The starting design is a nanobody against a DUF4375 domain-containing protein from Pseudomonadota.

Starting design: DVQLVESGGGLVQAGGSLRLSCAASGFTSRLYLLYWGRQAPGKGREWVSGIILDFSIIAYASSVKGRFTISRDNAKNTLYLQMNNLKPEDTALYYCARIGFDYFNDPRTYWGQGTQVTVSS

Target: MAGLSEDDILRRPLADIERMLPDEHPTAYYLYAARLFQEGRKDDSVFWFYAGQLRYRFYLSANPGLPPDGDPAVMSSLNATIGQTINEYAGGDVQLWSGSIDRALAWDAATDNGFTSKTAHNKQWNEVRTGLSQLRDMITSQADQIRAQRAKAGMPNR

This is the structural model for those sequences.
């Protein structure tokens, strides 16, 4: 099956995109999260961003020989642009932020990966999931510090 | 044939301003991520600012926030970087980049050759 294009992400019904995402290159998740954010579905955008980031990190870990100016540079650029917007939103509600990460971990465990095989790369899969779990735990354990740092920076806390 | 051509670099004194342009051609998809990066002498590449216009997403590296403004003229397929209050540490080769999502979901970054910005003290 041909993959999603950038134009497909803009124009296809949300349910269709979500059914296709498990088979897609992780960049599709980032673009979908951006669309959701623009449409005001911001909580869902946080979830899909972290699902995509988890699966992109998995893909890179499973393929360590990829050219640095290819997929690694693409993920870095998406994190720098789309990720900045989404994390600035998510950080304003620490419970939402950590809960969205939990939701992404649960979804990833329950959903096959048609782009990077979990069974062929089980070690890498477990490692990237552990990393995201550690981030979730850090966010939860440091909720007061996060709120204080945001207040000092003039960023909203919800 | 995708092409990205930067212009507008040069020598400027600290505190000055420059406007970089990136002319883009040869792509058929409407949605893509455009961004500016830079590489200072002896350093790795640094992401500077990026834009996805259809989603109204604009982001800046903390080192340039408040001084640089990214924008795009859709009619001219041109990306701009307005750089104000320039500092010697902004000296770098500035390049634009486009992330395209081509055939078989194989995303690729397309790079321009860059334009040199030199900020004297």
């Amino acid at each position: 099956m041909a993959g999603l294009s950038e134009d497909d992400i803009l124009r296809r019904p949300l349910a269709d995109i979500e059914r296709m995402l498990p088979d897609e290159h992780p960049t599709a998740y980032y673009l979908y999260a951006a669309r959701l954010f623009q449409e005001g579905r911001k909580d869902d955008s946080v979830f899909w961003f972290y699902a995509g980031q988890l699966r992109y990190r998995f893909y890179l870990s499973a393929n360590p020989g990829l050219p640095p100016d290819g997929d690694p540079a693409v993920m870095s650029s998406l994190n720098a642009t789309i990720g900045q917007t989404i994390n600035e939103y998510a950080g304003g509600d620490v419970q939402l932020w950590s809960g969205s990460i939990d939701r992404a971990l649960a979804w990833d465990a329950a959903t096959d990966n048609g782009f990077t095989s979990k069974t062929a790369h089980n070690k890498q899969w477990n490692e990237v999931r552990t990393g995201l779990s550690q981030l979730r735990d850090m966010i939860t354990s440091q909720a007061d510090q996060i709120r204080a740092q945001r207040a000092k920076a003039g960023m909203p806390n919800r | 044939d995708v092409q990205l051509v930067e212009s507008g670099g040069g020598l400027v004194q600290a505190g000055g301003s420059l406007r970089l342009s990136c002319a883009a051609s040869g792509f058929t998809s409407r949605l893509y991520l455009l961004y500016w990066g830079r590489q200072a002498p002896g350093k790795g590449r640094e992401w500077v600012s990026g834009i996805i216009l259809d989603f109204s997403i604009i982001a800046y590296a903390s080192s340039v926030k408040g001084r640089f403004t990214i924008s795009r003229d859709n009619a001219k397929n041109t990306l701009y970087l307005q750089m104000n209050n320039l500092k010697p540490e902004d000296t770098a080769l500035y390049y634009c980049a486009r992330i395209g999502f081509d055939y078989f979901n194989d995303p690729r970054t397309y790079w321009g050759q860059g334009t040199q910005v030199t900020v004297s003290s």

The binder's S29, L31 and F101 gather around target E6, while its F55 rests against target L10, A34, R35 and Q38. Binder L33, Y35, W47, I52, A59 and I99 line the target helix from V74 to Q84. Nothing here is assayed: all structures and effects on binding are model predictions.

Q: What does F104A, in CDR3, do to the starting design?

A: Predicted binding is stronger, and this candidate becomes the current lead. F104 has no stable contact, whereas A104 touches target A28 and forms backbone hydrogen bonds with L4 and T27. The smaller side chain probably lets the loop's backbone come closer.

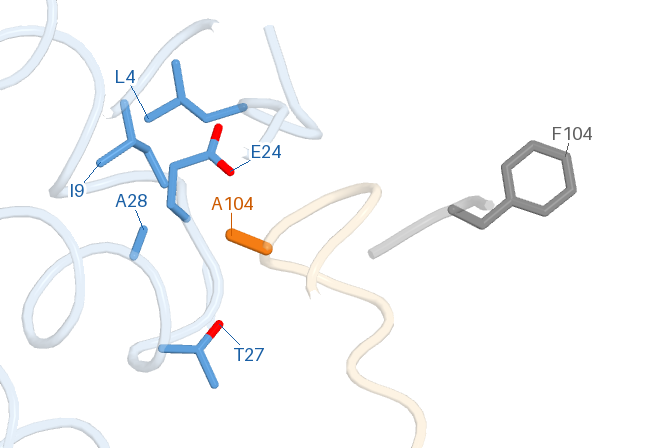
F104A near target L4, T27 and A28, with the old binder overlaid on the new pose, the old side chain gray, the new one orange and target residues blue. Each close-up shows one of several predicted models, with close polar atoms joined by dashes; the description keeps to bonds found in a majority of the models.

Q: How does Y32H+I51P+N105E, one replacement in each CDR, fare?

A: It is far less likely to bind, by the model. In the lead, Y32 lies against target E6 and L10, while I51 and N105 only graze the target. The candidate cannot be placed reliably. Proline may disrupt the strand entering CDR2, but no single replacement can be blamed.

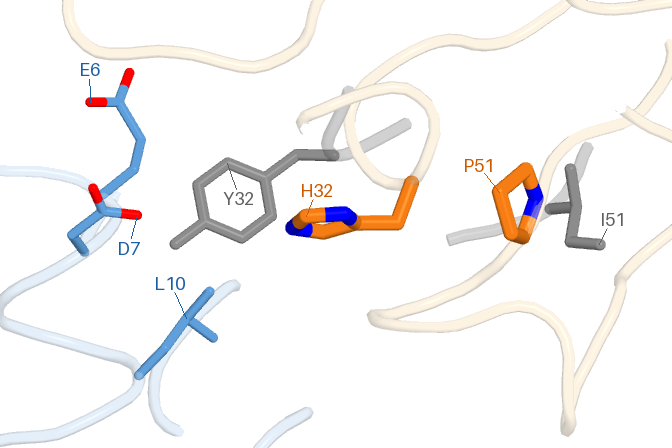
Y32H and I51P, with target E6, D7 and L10.

Q: What is the effect of P107Y in CDR3?

A: The modelled interface deteriorates. Proline touches target T27 and V74; tyrosine keeps T27 but trades V74 for H25. Binder A104 also loses target L4 and A28, suggesting that a bulky ring in place of a rigid proline rearranges the loop.

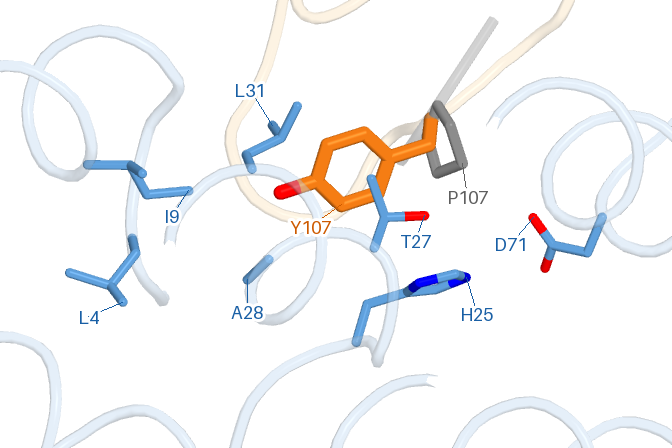
P107Y among target H25, T27, A28 and D71.

Q: What happens with I57T in CDR2?

A: Predicted binding is about the same, so the lead keeps I57. The smaller, polar threonine retains target T81 but gives up A34, while binder L33 picks up target L78. Reaching A34 from here seems dispensable.

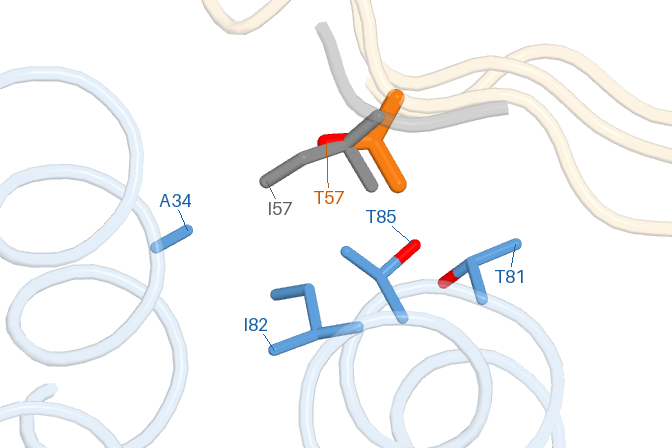
I57T beside target A34, T81 and I82.

Q: How does N105F, in CDR3, compare with the current lead?

A: It is predicted to bind much worse. N105 only brushes target A2, G3 and H25, yet phenylalanine leaves no dependable pose. A small, neutral polar residue may suit this turn, which would also fit the candidate containing N105E.

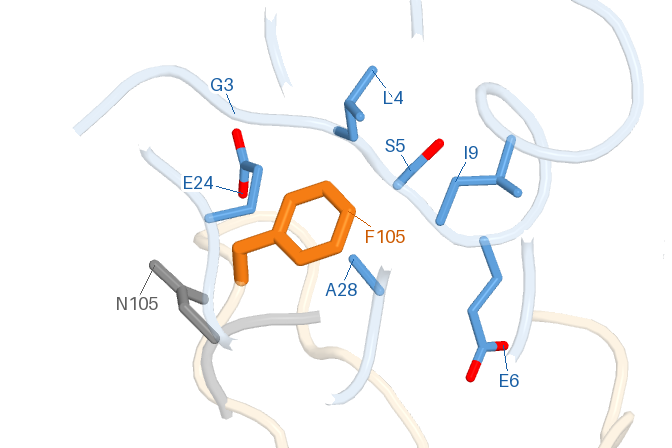
N105F near target G3, L4 and S5.

Q: What comes of L53I+F55I, both in CDR2?

A: Predicted binding is weaker. Position 53 makes no lasting contact either way. F55 touches target Q38 in the current lead, and I55 reaches L10, A34 and R35 as well, so the contacts do not explain the decline.

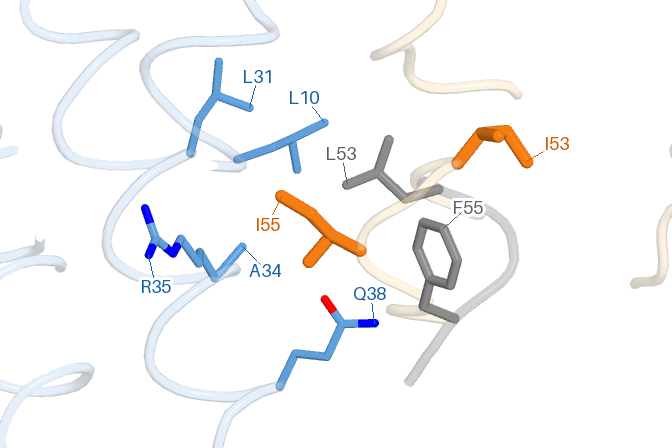
L53I+F55I with target L10, A34, R35 and Q38, the old binder overlaid on the new pose.

Q: What does I99L do at the base of CDR3?

A: The predicted effect is negative. Both isomers touch target V74, but binder A104 loses target L4 and A28, and binder Y103 moves from target S5 to H25. Isoleucine's branch near the backbone may help set the loop's path.

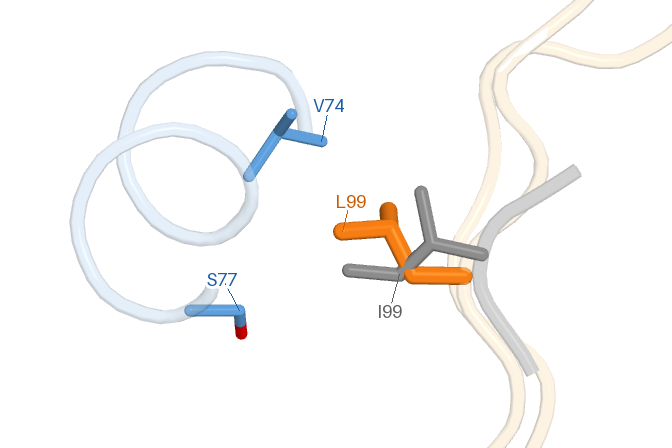
I99L beside target V74 and S77.

Q: How does S29D+Y35W+Y103F, spanning CDR1 and CDR3, turn out?

A: The modelled interface deteriorates sharply, with no trustworthy placement. In the lead, S29 skims target E6, Y35 skims target S77, and Y103 rests on target G3 and S5. Aspartate could repel E6 and tryptophan could crowd the helix, but their effects are not separated.

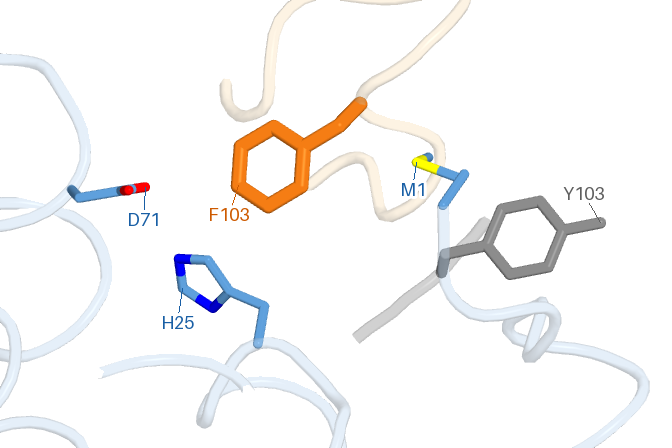
Y103F with target M1, H25 and D71, the old binder overlaid on the new pose.

Q: What about R30K+T109H, in CDR1 and CDR3?

A: This candidate is predicted to bind better and becomes the current lead. R30 sits near target R11, a like charge; K30 keeps the backbone hydrogen bond to target E6 and forms a salt bridge with D7. T109 hardly reaches target V74, whereas H109 hydrogen-bonds to the backbone of target D69. Either polar pairing could account for the gain, which comes despite A104 losing target L4 and A28.

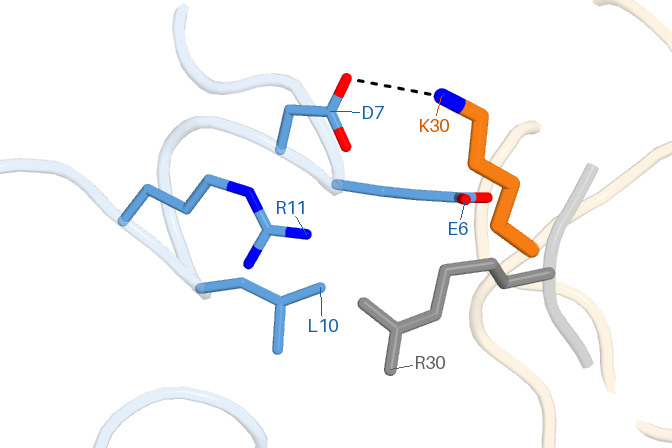
R30K among target E6, D7, L10 and R11.

Q: What follows from S56E in CDR2?

A: Predicted binding is much weaker. Serine's backbone hydrogen bond with target Q38 fades to a glancing touch, the pose shifts, and binder K30 and L31 lose their hydrogen bonds to target E6. The long, charged glutamate seems hard to accommodate in this turn.

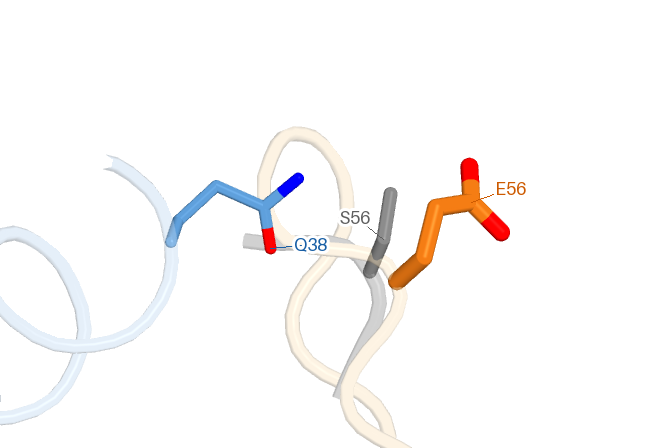
S56E beside target Q38.

Q: Where does L31D+D102E, in CDR1 and CDR3, leave the design?

A: It is less likely to bind, by the model. Binder L31 hydrogen-bonds through the backbone to target E6 and touches the target's own L31. Aspartate loses both interactions and puts a negative charge beside E6, while E102 makes only faint contact. Repulsion and lost hydrophobic packing are plausible causes, though L31D is not tested alone.

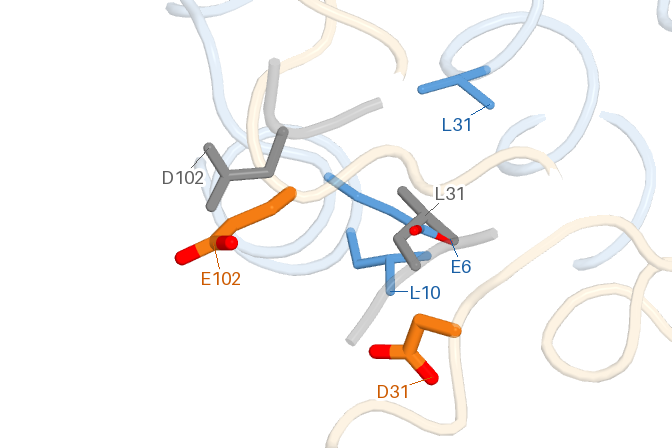
L31D+D102E with target E6, L10 and L31.

Q: What is the effect of L33Q in CDR1?

A: The modelled interface improves, making this the current lead. Leucine lies against target S77, L78 and T81. Glutamine stays against S77 and T81 and hydrogen-bonds to them too. Its amide probably suits this hydroxyl-bearing helix face, outweighing losses elsewhere such as the salt bridge from binder R108 to target D71.

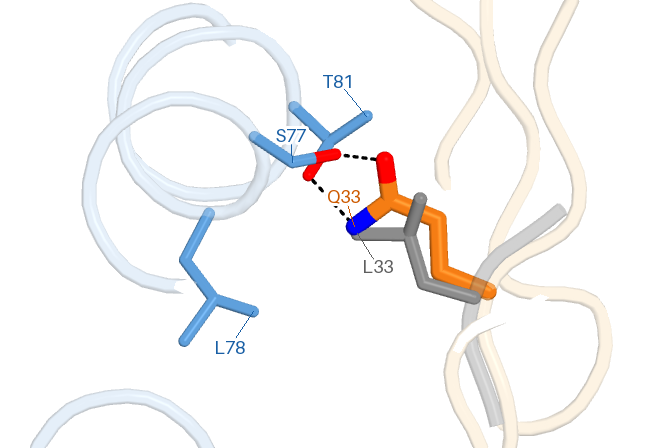
L33Q facing target S77, L78 and T81.

Q: How does K30H+F55V+A59V, across CDR1 and CDR2, fare?

A: The predicted effect is strongly negative, and no reliable pose emerges. Histidine would likely forfeit K30's salt bridge with target D7. Valine offers less surface than F55 to target L10, A34, R35 and Q38, and more bulk than A59 against target T81 and Q84. Any of these could contribute.

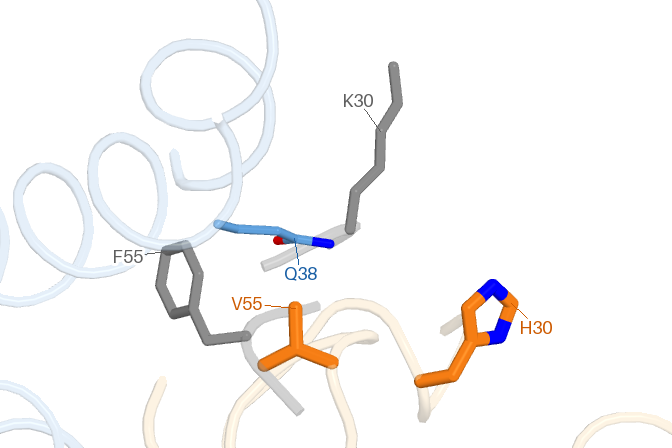
K30H and F55V with target Q38, the old binder overlaid on the new pose.

Q: What happens with L31I+G50A, also in CDR1 and CDR2?

A: The candidate is predicted to bind far worse, and its placement is uncertain. In the lead, binder L31 fits against target E6, I9 and L31, while G50 just grazes target T81. Altered branching or an added methyl may spoil a close fit, but which matters is unresolved.

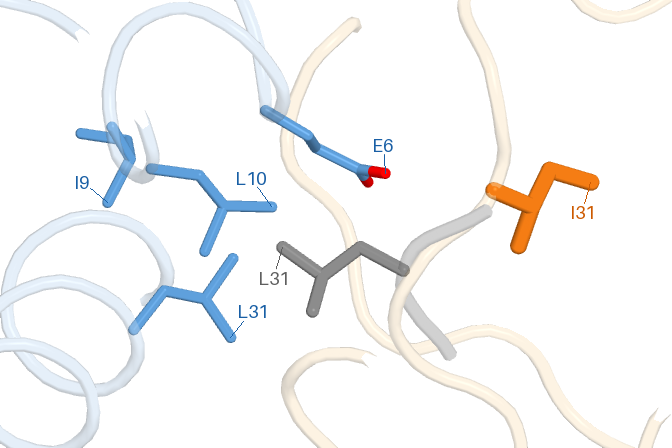
L31I among target E6, I9, L10 and L31.

Q: What does S56G+G100D+D102R, in CDR2 and CDR3, do?

A: The predicted effect is positive, and all three replacements enter the current lead. R102 keeps D102's backbone hydrogen bond with target E6 without the like charge, and binder S29 regains a hydrogen bond to E6. Position 56 still only brushes target Q38, and position 100 has no consistent contact. Relief of repulsion is a reasonable inference, though the other replacements may help by shaping the loops.

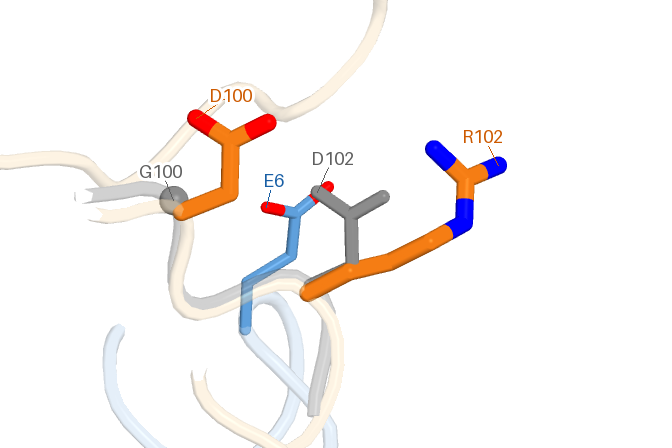
G100D and D102R with target E6.

Q: How does Y103F, in CDR3, behave alone?

A: Predicted binding is essentially unchanged, and Y103 stays. Either ring rests on target S5, so the hydroxyl appears unnecessary. This points toward S29D or Y35W in the earlier triple replacement, although the lead has changed since.

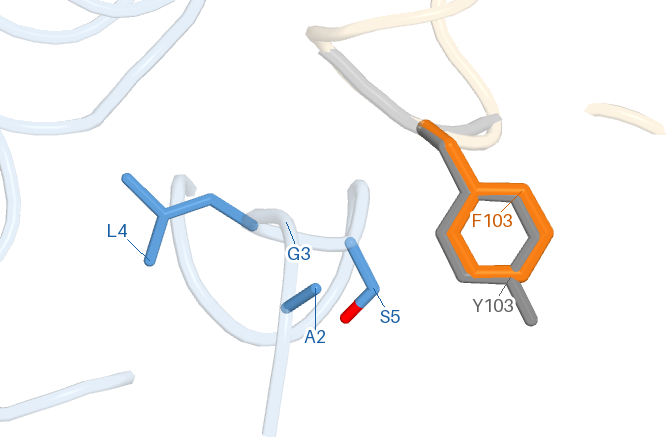
Y103F beside target A2, G3, L4 and S5.

Q: And Y103R at the same position?

A: It is about as likely to bind, by the model, so the lead stands. Arginine keeps the contact with target S5 and hydrogen-bonds to the backbone of G3. Target E6 gains a salt bridge with binder R102 but loses its hydrogen bond with binder S29, so the changes may cancel.

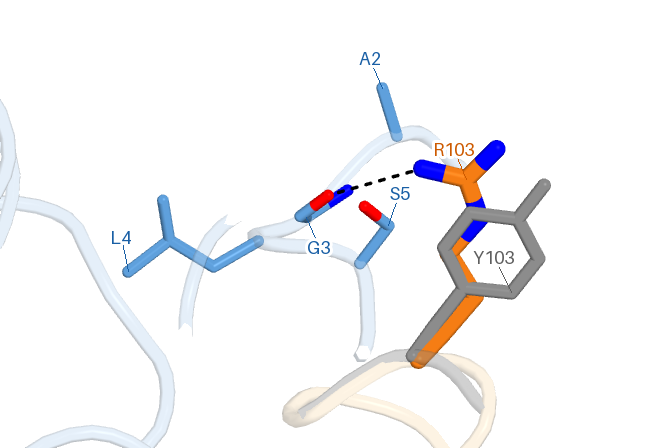
Y103R beside target A2, G3, L4 and S5.

The best design overall carries R30K+L33Q+S56G+G100D+D102R+F104A+T109H. It is predicted to bind far better than the start, with a confidently modelled interface.

Final design: DVQLVESGGGLVQAGGSLRLSCAASGFTSKLYQLYWGRQAPGKGREWVSGIILDFGIIAYASSVKGRFTISRDNAKNTLYLQMNNLKPEDTALYYCARIDFRYANDPRHYWGQGTQVTVSS

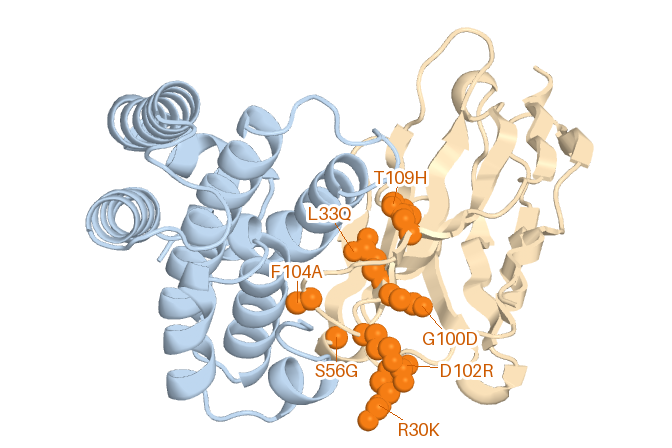
The whole final complex, target pale blue and binder pale orange, with side chains that differ from the start as orange spheres.

Around the target's acidic E6 and D7, the predictions favor hydrogen bonds and positive charge, supplied by binder S29, K30 and R102. Beside them, they favor hydrophobic binder L31, F55 and F101 over the patch around target L31, and a small residue at binder 104, whose backbone pairs with target L4. Along the target's helix, they favor an amide at binder 33 for target S77 and T81, flanked by nonpolar W47, I52 and A59, with binder I99 and P107 against target V74. At the edges, binder H109 and K65 offer polar partners to target D69 and E88. Binder positions 57 and 103 tolerate some variation.

The predictions disfavor aromatic bulk at binder 104, 105 and 107, glutamate at 56 and leucine at 99. Less certainly, because those replacements come in groups, they also argue against acidic residues near target E6, proline at binder 51 and a smaller side chain at binder 55.